# Variants of a minibinder against an ApeI dehydratase-like protein

The starting design is a helical minibinder of 80 residues that lays three helices and nearby loops against its target, an ApeI dehydratase-like domain-containing protein from Cellvibrio. All structures and binding effects described here are predicted by a model, and none is an experimental finding.

Target sequence: MNSSERLAQLRNQFSSTHWPRIDALHCREQQCVIDLFIGSDMHWLEGHFPQQPVVAGVVQTHWAGELAKYLFATGDECIRIDNLKFQQVILPGQSLQLTLDYSTGTTTAVKFRYSRDDTLFSEGKLVFNPPAASSDL

Starting design: MSYKEEIRKKLKEYGKLSRDIYLNLAKAEDIDDFLIKFYELFFSVSAKVENIPKEVFEVAKEYYEENKEELEKLKKKLKQ

Folding the sequences together gives this model.
């Protein structure tokens, strides 16, 4: 499947007002870079918050997780998040990149990073299929 | 709807969207760390406790006290 067909599939899968507009997709074996545009009519901006409309950190993490699951063989459930950092708010009208770095081995994980040029907005590491749960629940 | 009620509504909606809010908040070591993590998840920017708006502080503190036992159980689970 060529790059135009992959992009069209991705845009079709994530086409509601709950998602940013996907403007480009550039994938290698272990990395995808996704160009995004934050529409001002996006669902998650409604009432969040009148003084300063921003894309919530939990929404950024959700987007990264769902895109990672669609683009890589991660399995269906993210069960741990490591190294979560928010440096700069993501605002309506912004264009930015989401970089997803896929890794396997002892754990299956995807590192995500929202950025534009030299600006880091946020980053974190999504871990799938974690170590065994504690028995002291 | 007051600003606090809007925050509570969003907190409920985000909890349905992703378990991520619970996984991250459970890592908090104390109430101050919890307030910072709560603010970061809602506003996607780091803050010092003294800079968190009163309404956010009050809702976060309510949530912390209401869920403290559950958060502590999850925290122990995550450390394993």
């Amino acid at each position: 499947m060529n790059s135009s067909e992959r992009l069209a599939q991705l845009r079709n899968q994530f086409s509601s007002t709950h998602w940013p507009r996907i403007d480009a997709l550039h994938c290698r074996e272990q990395q995808c870079v996704i160009d995004l545009f934050i529409g001002s009519d996006m669902h998650w901006l409604e009432g969040h918050f009148p003084q300063q409309p921003v894309v919530a950190g939990v929404v950024q993490t959700h987007w990264a997780g769902e895109l990672a699951k669609y683009l890589f063989a991660t399995g269906d459930e993210c069960i741990r998040i490591d190294n979560l950092k928010f440096q700069q708010v993501i605002l309506p009208g912004q264009s930015l990149q989401l970089t997803l770095d896929y890794s396997t081995g002892t754990t299956t994980a995807v590192k995500f990073r929202y950025s534009r040029d030299d600006t880091l907005f946020s980053e974190g590491k999504l871990v799938f299929n974690p170590p065994a749960a504690s028995s002291d629940l | 709807m007051s600003y606090k009620e809007e925050i509570r509504k969003k907190l409920k909606e985000y909890g349905k969207l992703s378990r991520d809010i619970y996984l991250n908040l459970a890592k908090a070591e104390d109430i101050d760390d919890f307030l910072i993590k709560f603010y970061e998840l809602f506003f996607s920017v780091s803050a010092k406790v003294e800079n968190i708006p009163k309404e956010v502080f009050e809702v976060a503190k309510e949530y912390y006290e209401e869920n403290k036992e559950e958060l502590e159980k999850l925290k122990k689970k995550l450390k394993q």

Binder helix 1 runs along target W44, H48 and F49, while helix 2 meets target I79, I81, D82 and L84. Helix 3 and the loop after it form backbone hydrogen bonds with target G57, V58 and F86. Edits always name binder residues, and each variant is made from, and compared with, the best design so far.

1. What does K10W/F42Q do, given that K10 hydrogen-bonds to the target's E46 backbone and touches its H48, while F42 touches target F49 and makes a backbone hydrogen bond to H48? The variant ranks far worse, and the start is retained. No reliable pose emerges. Crowding by tryptophan or added polarity at position 42 could be responsible, but the edits cannot be separated.

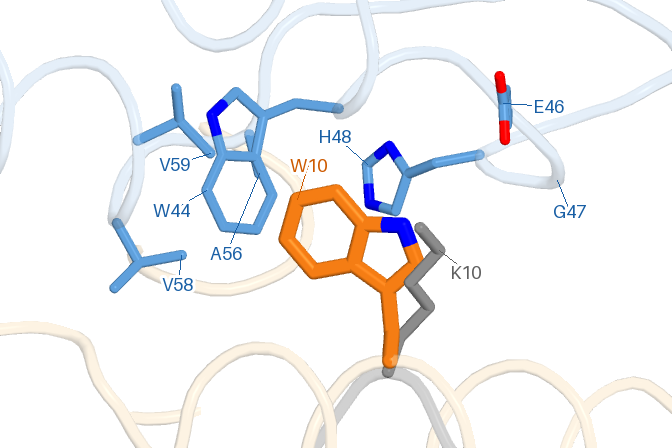
K10W near target W44, E46 and H48, with the old side chain gray, the new one orange and target residues blue. Only one of the repeated predictions is pictured each time, with dashes for its possible hydrogen bonds; the text counts only contacts that most of the models share.

2. Binder E13 hydrogen-bonds to target H43 and rests against W44 beside it, so how does E13W fare? It underperforms in silico and is dropped. The binder cannot be placed with confidence, which may mean that a bulky indole ring fits poorly here.

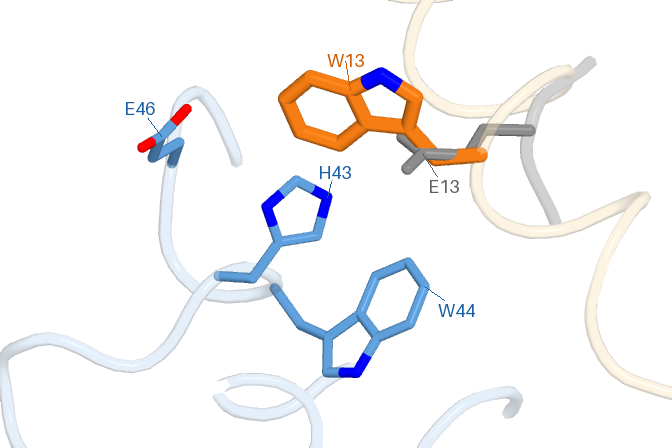
E13W beside target H43, W44 and E46.

3. What about E13S/F42M, replacing the glutamate at target H43 and W44 and the phenylalanine at target H48 and F49? The ranking is about the same, and the start stays. Both new residues only graze the target. Binder I21 and L25 gain contacts while Y14, L23 and N24 lose some, so the changes may offset one another.

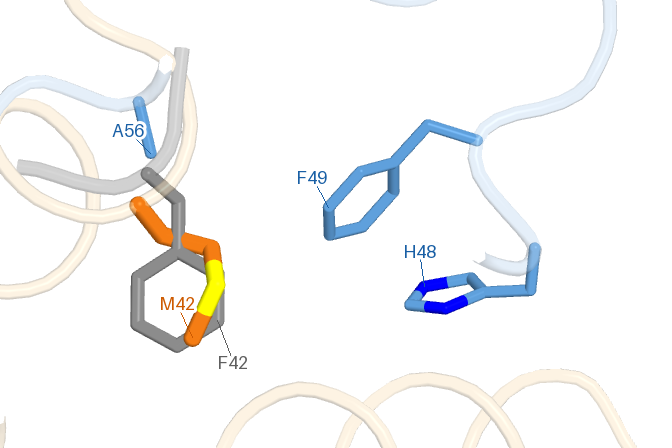
F42M with target H48, F49 and A56.

4. Binder S44, in the loop after helix 3, hydrogen-bonds to the target's V55 backbone and Q60 and touches its F86. What follows from S44G? This variant ranks far better and becomes the best design so far. Glycine gives up those bonds and lightly brushes target V55, A56, G57, Q60, F86, Q88 and V89. The spot is probably tight, so that having no side chain, or a freer backbone, is worth more than serine's bonds.

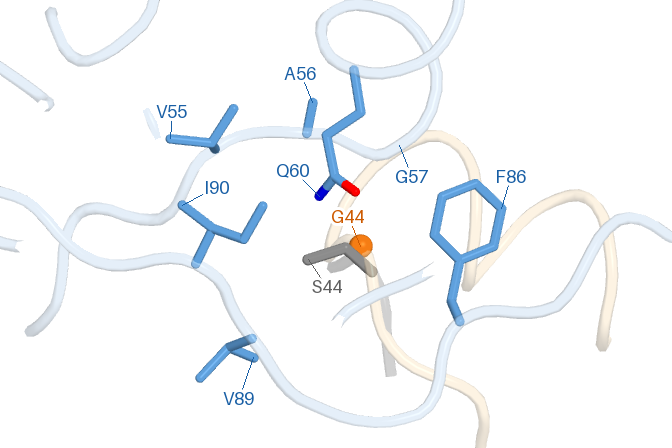
S44G among target V55, G57, Q60 and F86.

5. How does E13S/L41V compare, when E13 contacts target H43 and W44, and L41 in helix 3 bonds backbone to backbone with target G57 and V58 while touching the latter? It is superior by the score, and both edits are carried forward. V41 keeps leucine's contacts, and S13 only skims target W44. Binder K10, L17 and R19 gain contacts with target W44, V58 and E77, respectively, while binder Y14 loses target H48 and A56. Smaller side chains may let the helices settle differently, though neither edit can be credited alone.

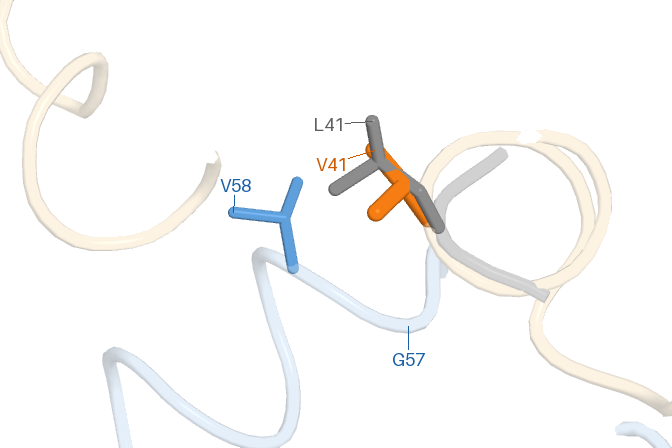
L41V against target G57 and V58.

6. Binder V41 holds target G57 and V58, and loop residue V45 lies against target Q88 and V89. Where does V41L/V45T land? It ranks worse and is set aside. L41 preserves the backbone bonds, but T45 retains only target V89, and binder D20 and N24 lose hydrogen bonds to target H62 and T61. The contacts do not establish which change costs most.

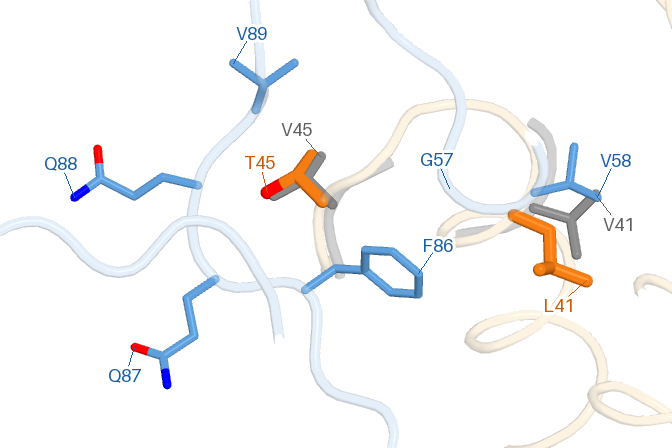
V41L/V45T with target G57, V58, Q88 and V89.

7. In helix 2, N24 hydrogen-bonds to target T61 and touches both it and target L84, while binder F42 leans on target F49. What is the effect of N24I/F42M? The pair outperforms in silico, making a new best design so far. I24 stays against target L84, and M42 faintly contacts target H48, V54 and A56. Binder Y14 and L17 pick up target A56 and V59, although binder D20 loses its hold on target H62. Isoleucine plausibly suits its largely nonpolar surroundings, but its contribution is not isolated.

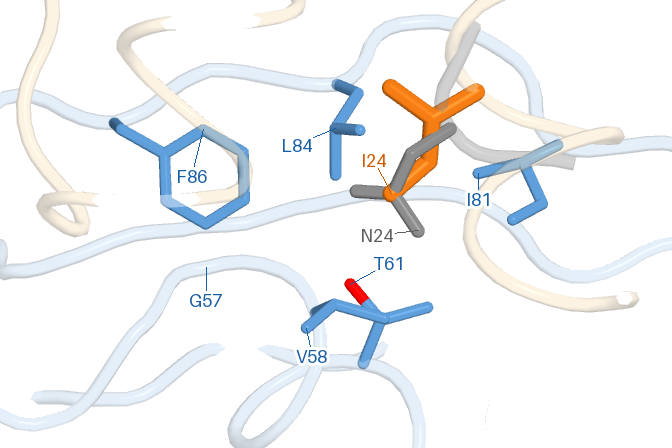
N24I near target V58, T61, I81 and L84.

8. Does L17F/L78F alter the ranking, with L17 nestled among target W44, V58, V59 and H62, and L78 of helix 4 against target R80? It comes out about level and is not kept. F17 retains all those partners but V59, which binder Y14 now reaches, and F78 still meets target R80. Both sites seem to accept a ring without profiting from it.

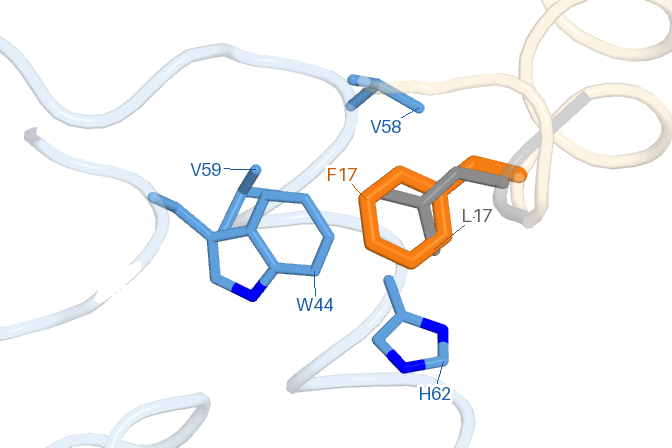
L17F among target W44, V58, V59 and H62.

9. Binder K10 bonds to the target's W44 and E46 backbones and touches its H48, while R19 in helix 2 forms a salt bridge with target E77 and bonds to the neighboring C78 backbone. How does K10F/R19L do? It is inferior by the score and is discarded. F10 lies against target H48 and A56, L19 hardly reaches target C78, and binder K27 gains a bond to the target's I81 backbone. A large nonpolar ring may be ill suited to the polar backbone beside position 10, though R19L could contribute.

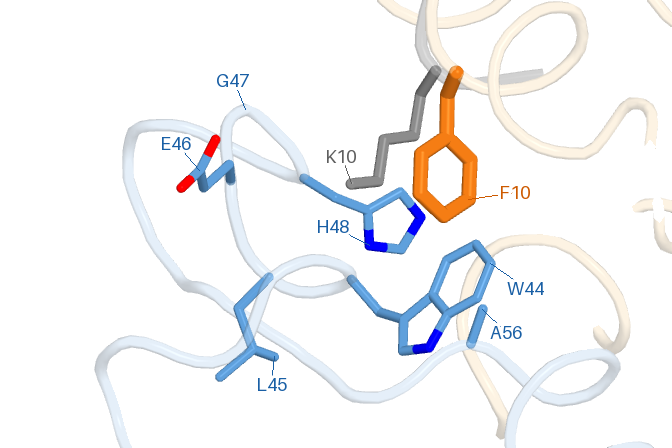
K10F beside target W44, E46, H48 and A56.

10. What happens with R19M/E40S, where R19 engages target E77 and C78, and E40 in helix 3 touches target F86 and shares a backbone bond with target G57? Little changes in the ranking, so neither edit is adopted. M19 has no lasting target contact, S40 keeps glutamate's contacts, and binder S46 adds a bond to the target's F86 backbone. The salt bridge appears dispensable, and position 40 probably works mainly through its backbone.

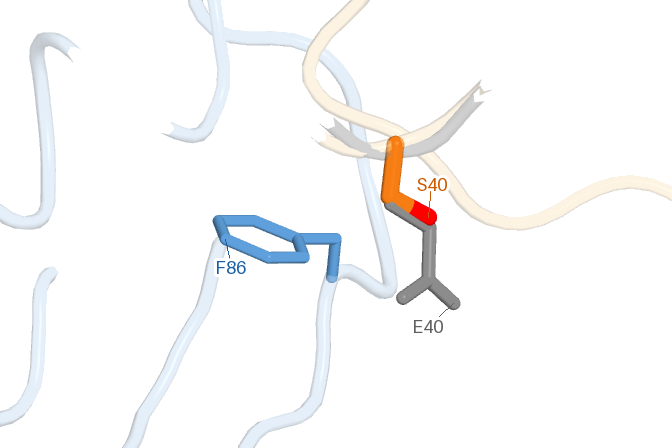
E40S next to target F86.

11. With V41 at target G57 and V58, and L78 at target R80, how does V41L/L78Y rank? It roughly ties with the best design so far, which stays. The old contacts persist, Y78 adds a hydrogen bond to the target's I79 backbone, and binder D20 and I24 gain contacts with target H62 and V58. Either leucine costs little here or the additions compensate for it.

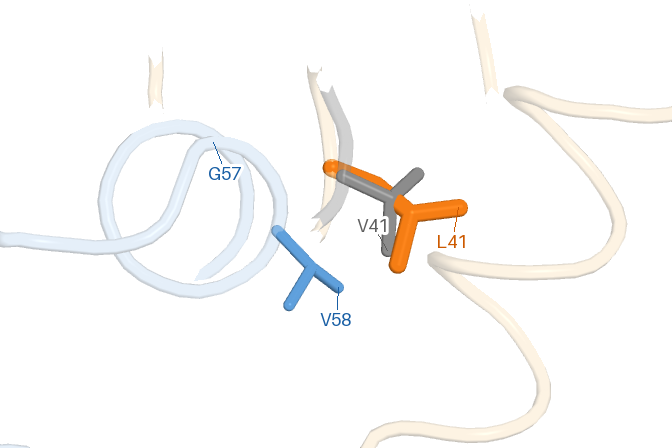
V41L alongside target G57 and V58.

12. Binder E6 in helix 1 only brushes target F49 and P50, so what does shortening it through E6D bring? The variant is comparable by the score and is not retained. D6 sits against target H48 and F49, but these contacts at the rim apparently add little to predicted binding.

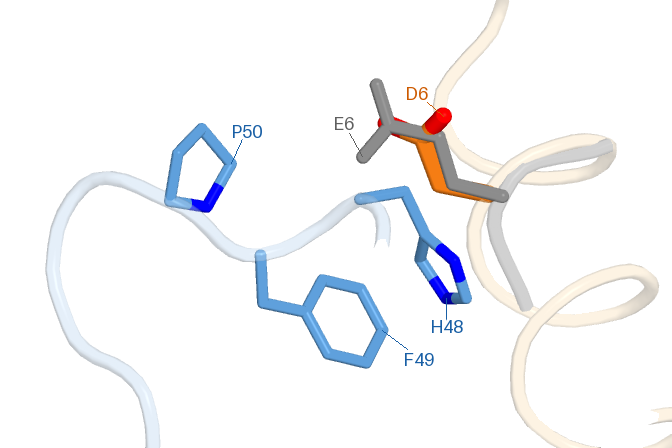
E6D near target H48, F49 and P50.

13. What comes of D20Y/F57A, when D20 in helix 2 lightly meets target V58, H62 and I81, and binder F57 in helix 4 has no stable target partner? Performance in silico is essentially unchanged, and the edits are left behind. Y20 reaches target T61, H62 and C78 and hydrogen-bonds to target E66, while A57 remains unengaged. The added contacts do not explain the flat result.

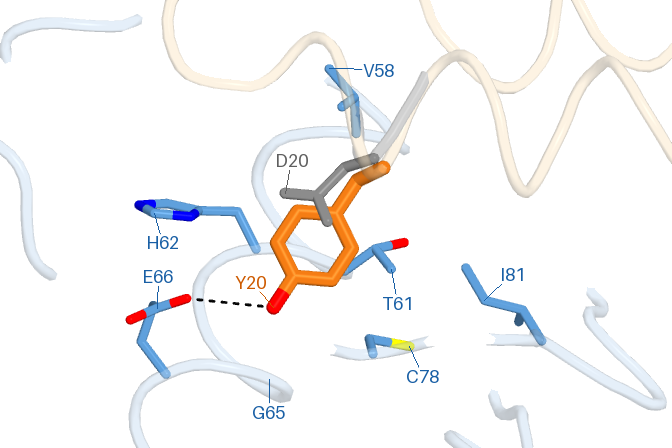
D20Y with target T61, H62, E66 and C78.

14. How does V45F fare in place of the valine resting on target Q88 and V89? It ranks about equally, so valine stays. F45 contacts target Q87 and V89, and binder S46 gains a bond to the target's F86 backbone. The ring seems to trade one contact for another of similar worth.

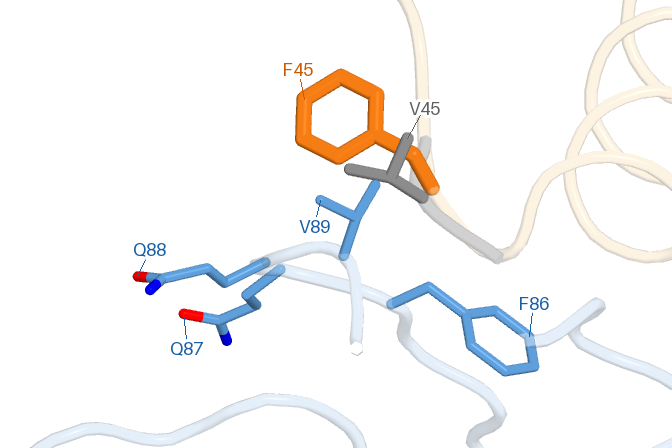
V45F beside target F86, Q87, Q88 and V89.

15. Binder K10 bonds to the target's W44 and E46 backbones, and R19 to target E77 and C78. What if K10Q/R19V removes both charges? The ranking holds about steady, and the best design so far stands. Q10 touches target H48 without the backbone bonds, V19 has no consistent partner, and binder Y14 gains target V59. Those polar links thus look optional, suggesting that variant 9 suffers more from its ring than from their loss.

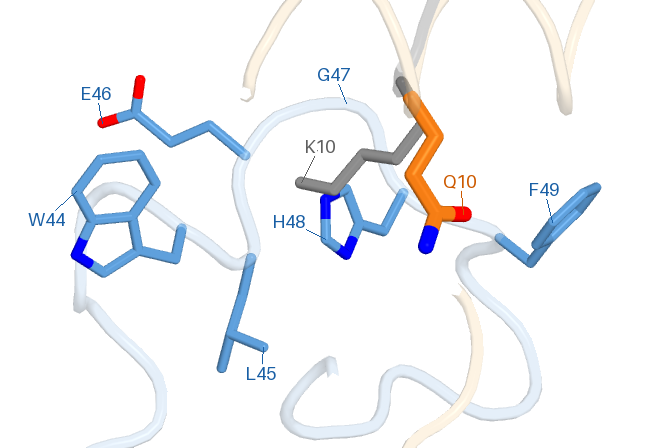
K10Q near target W44, E46 and H48.

16. Where does E6L/F43Y rank, given that E6 skims target F49 and P50, and F43 in helix 3 lies against that same F49? It is about on a par by the score and is not taken up. L6 contacts target P50, and Y43 stays on target F49. Tyrosine probably preserves the aromatic contact, with its hydroxyl adding little.

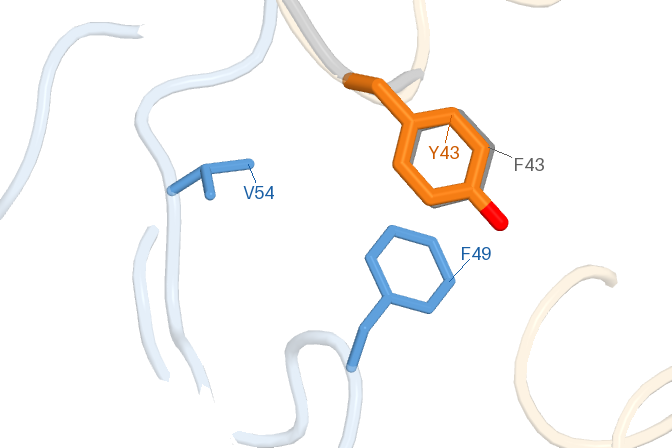
F43Y with target F49 and V54.

17. Binder Y14 in helix 1 sits against target W44, A56 and V58, and V45 against target Q88 and V89. What does Y14L/V45T yield? The variant neither outperforms nor underperforms appreciably and is not kept. L14 keeps tyrosine's partners, while T45 holds only target V89. Binder I24 and K27 gain contacts with target V58 and I81, and binder L23 loses target I79. A nonaromatic hydrophobic residue seems sufficient at position 14, and threonine at 45 is tolerated in this pairing.

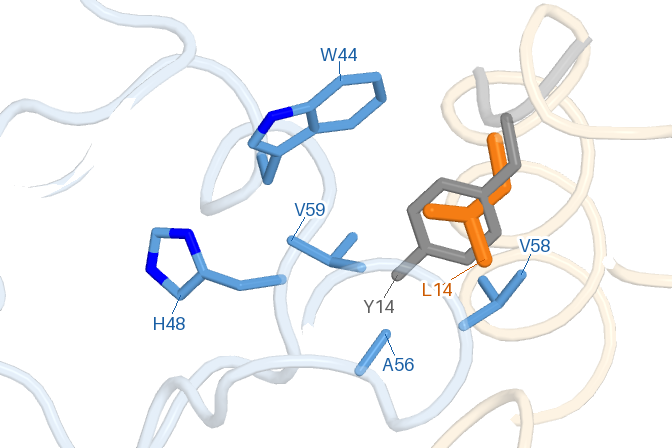
Y14L among target W44, A56 and V58.

18. How does K10V/G44I compare, replacing the lysine at target W44, E46 and H48 and the glycine close to target V55, G57, Q60 and F86? It ranks far worse and is dropped. No dependable pose is predicted. A branched side chain probably overfills the space at binder position 44, in keeping with variant 4, although K10V may share the blame.

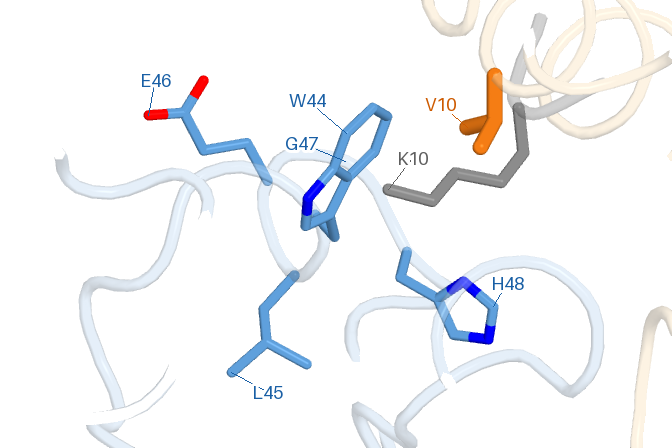
K10V near target W44, E46 and H48, with the variant laid onto the earlier design's pose.

The overall best is variant 7, which carries E13S/N24I/L41V/F42M/S44G. It ranks far better than the start, and its interface is predicted with confidence.

Final design: MSYKEEIRKKLKSYGKLSRDIYLILAKAEDIDDFLIKFYEVMFGVSAKVENIPKEVFEVAKEYYEENKEELEKLKKKLKQ

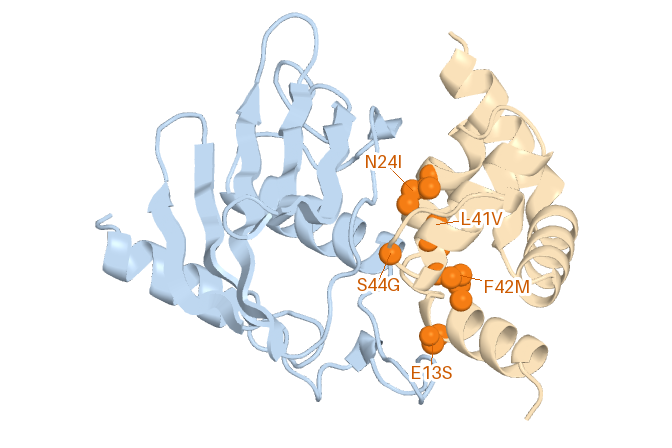
The whole final complex, with the target pale blue, the binder pale orange and side chains that differ from the start as orange spheres.

Against this target, the predictions favor a close backbone fit surrounded by nonpolar contacts. Binder positions 40 and 41 pair with the target backbone at G57 and V58, and binder S46 does so at target F86. Between them, glycine at binder position 44 is the clearest preference and the only gain traced to a single edit. Binder S13 with V41, and I24 with M42, are favored as pairs.

Hydrophobic side chains carry much of the remaining modelled interface. Binder Y3, I7 and an aromatic residue at 43 cover target F49, binder positions 14 and 17 meet target W44 and V58, binder L23 and I24 meet target I81 and L84, and binder V45 rests on target V89. Binder position 10 appears best served by a long polar side chain such as lysine or glutamine. Binder R19 and K27 form salt bridges with target E77 and D82, though the first seems replaceable and the second is untested.

The predictions argue against a side chain at binder position 44, tryptophan at 13 and, less certainly, aromatic rings at 10. New contacts from binder positions 6, 20, 45 and 78 bring no clear gain in the variants tried.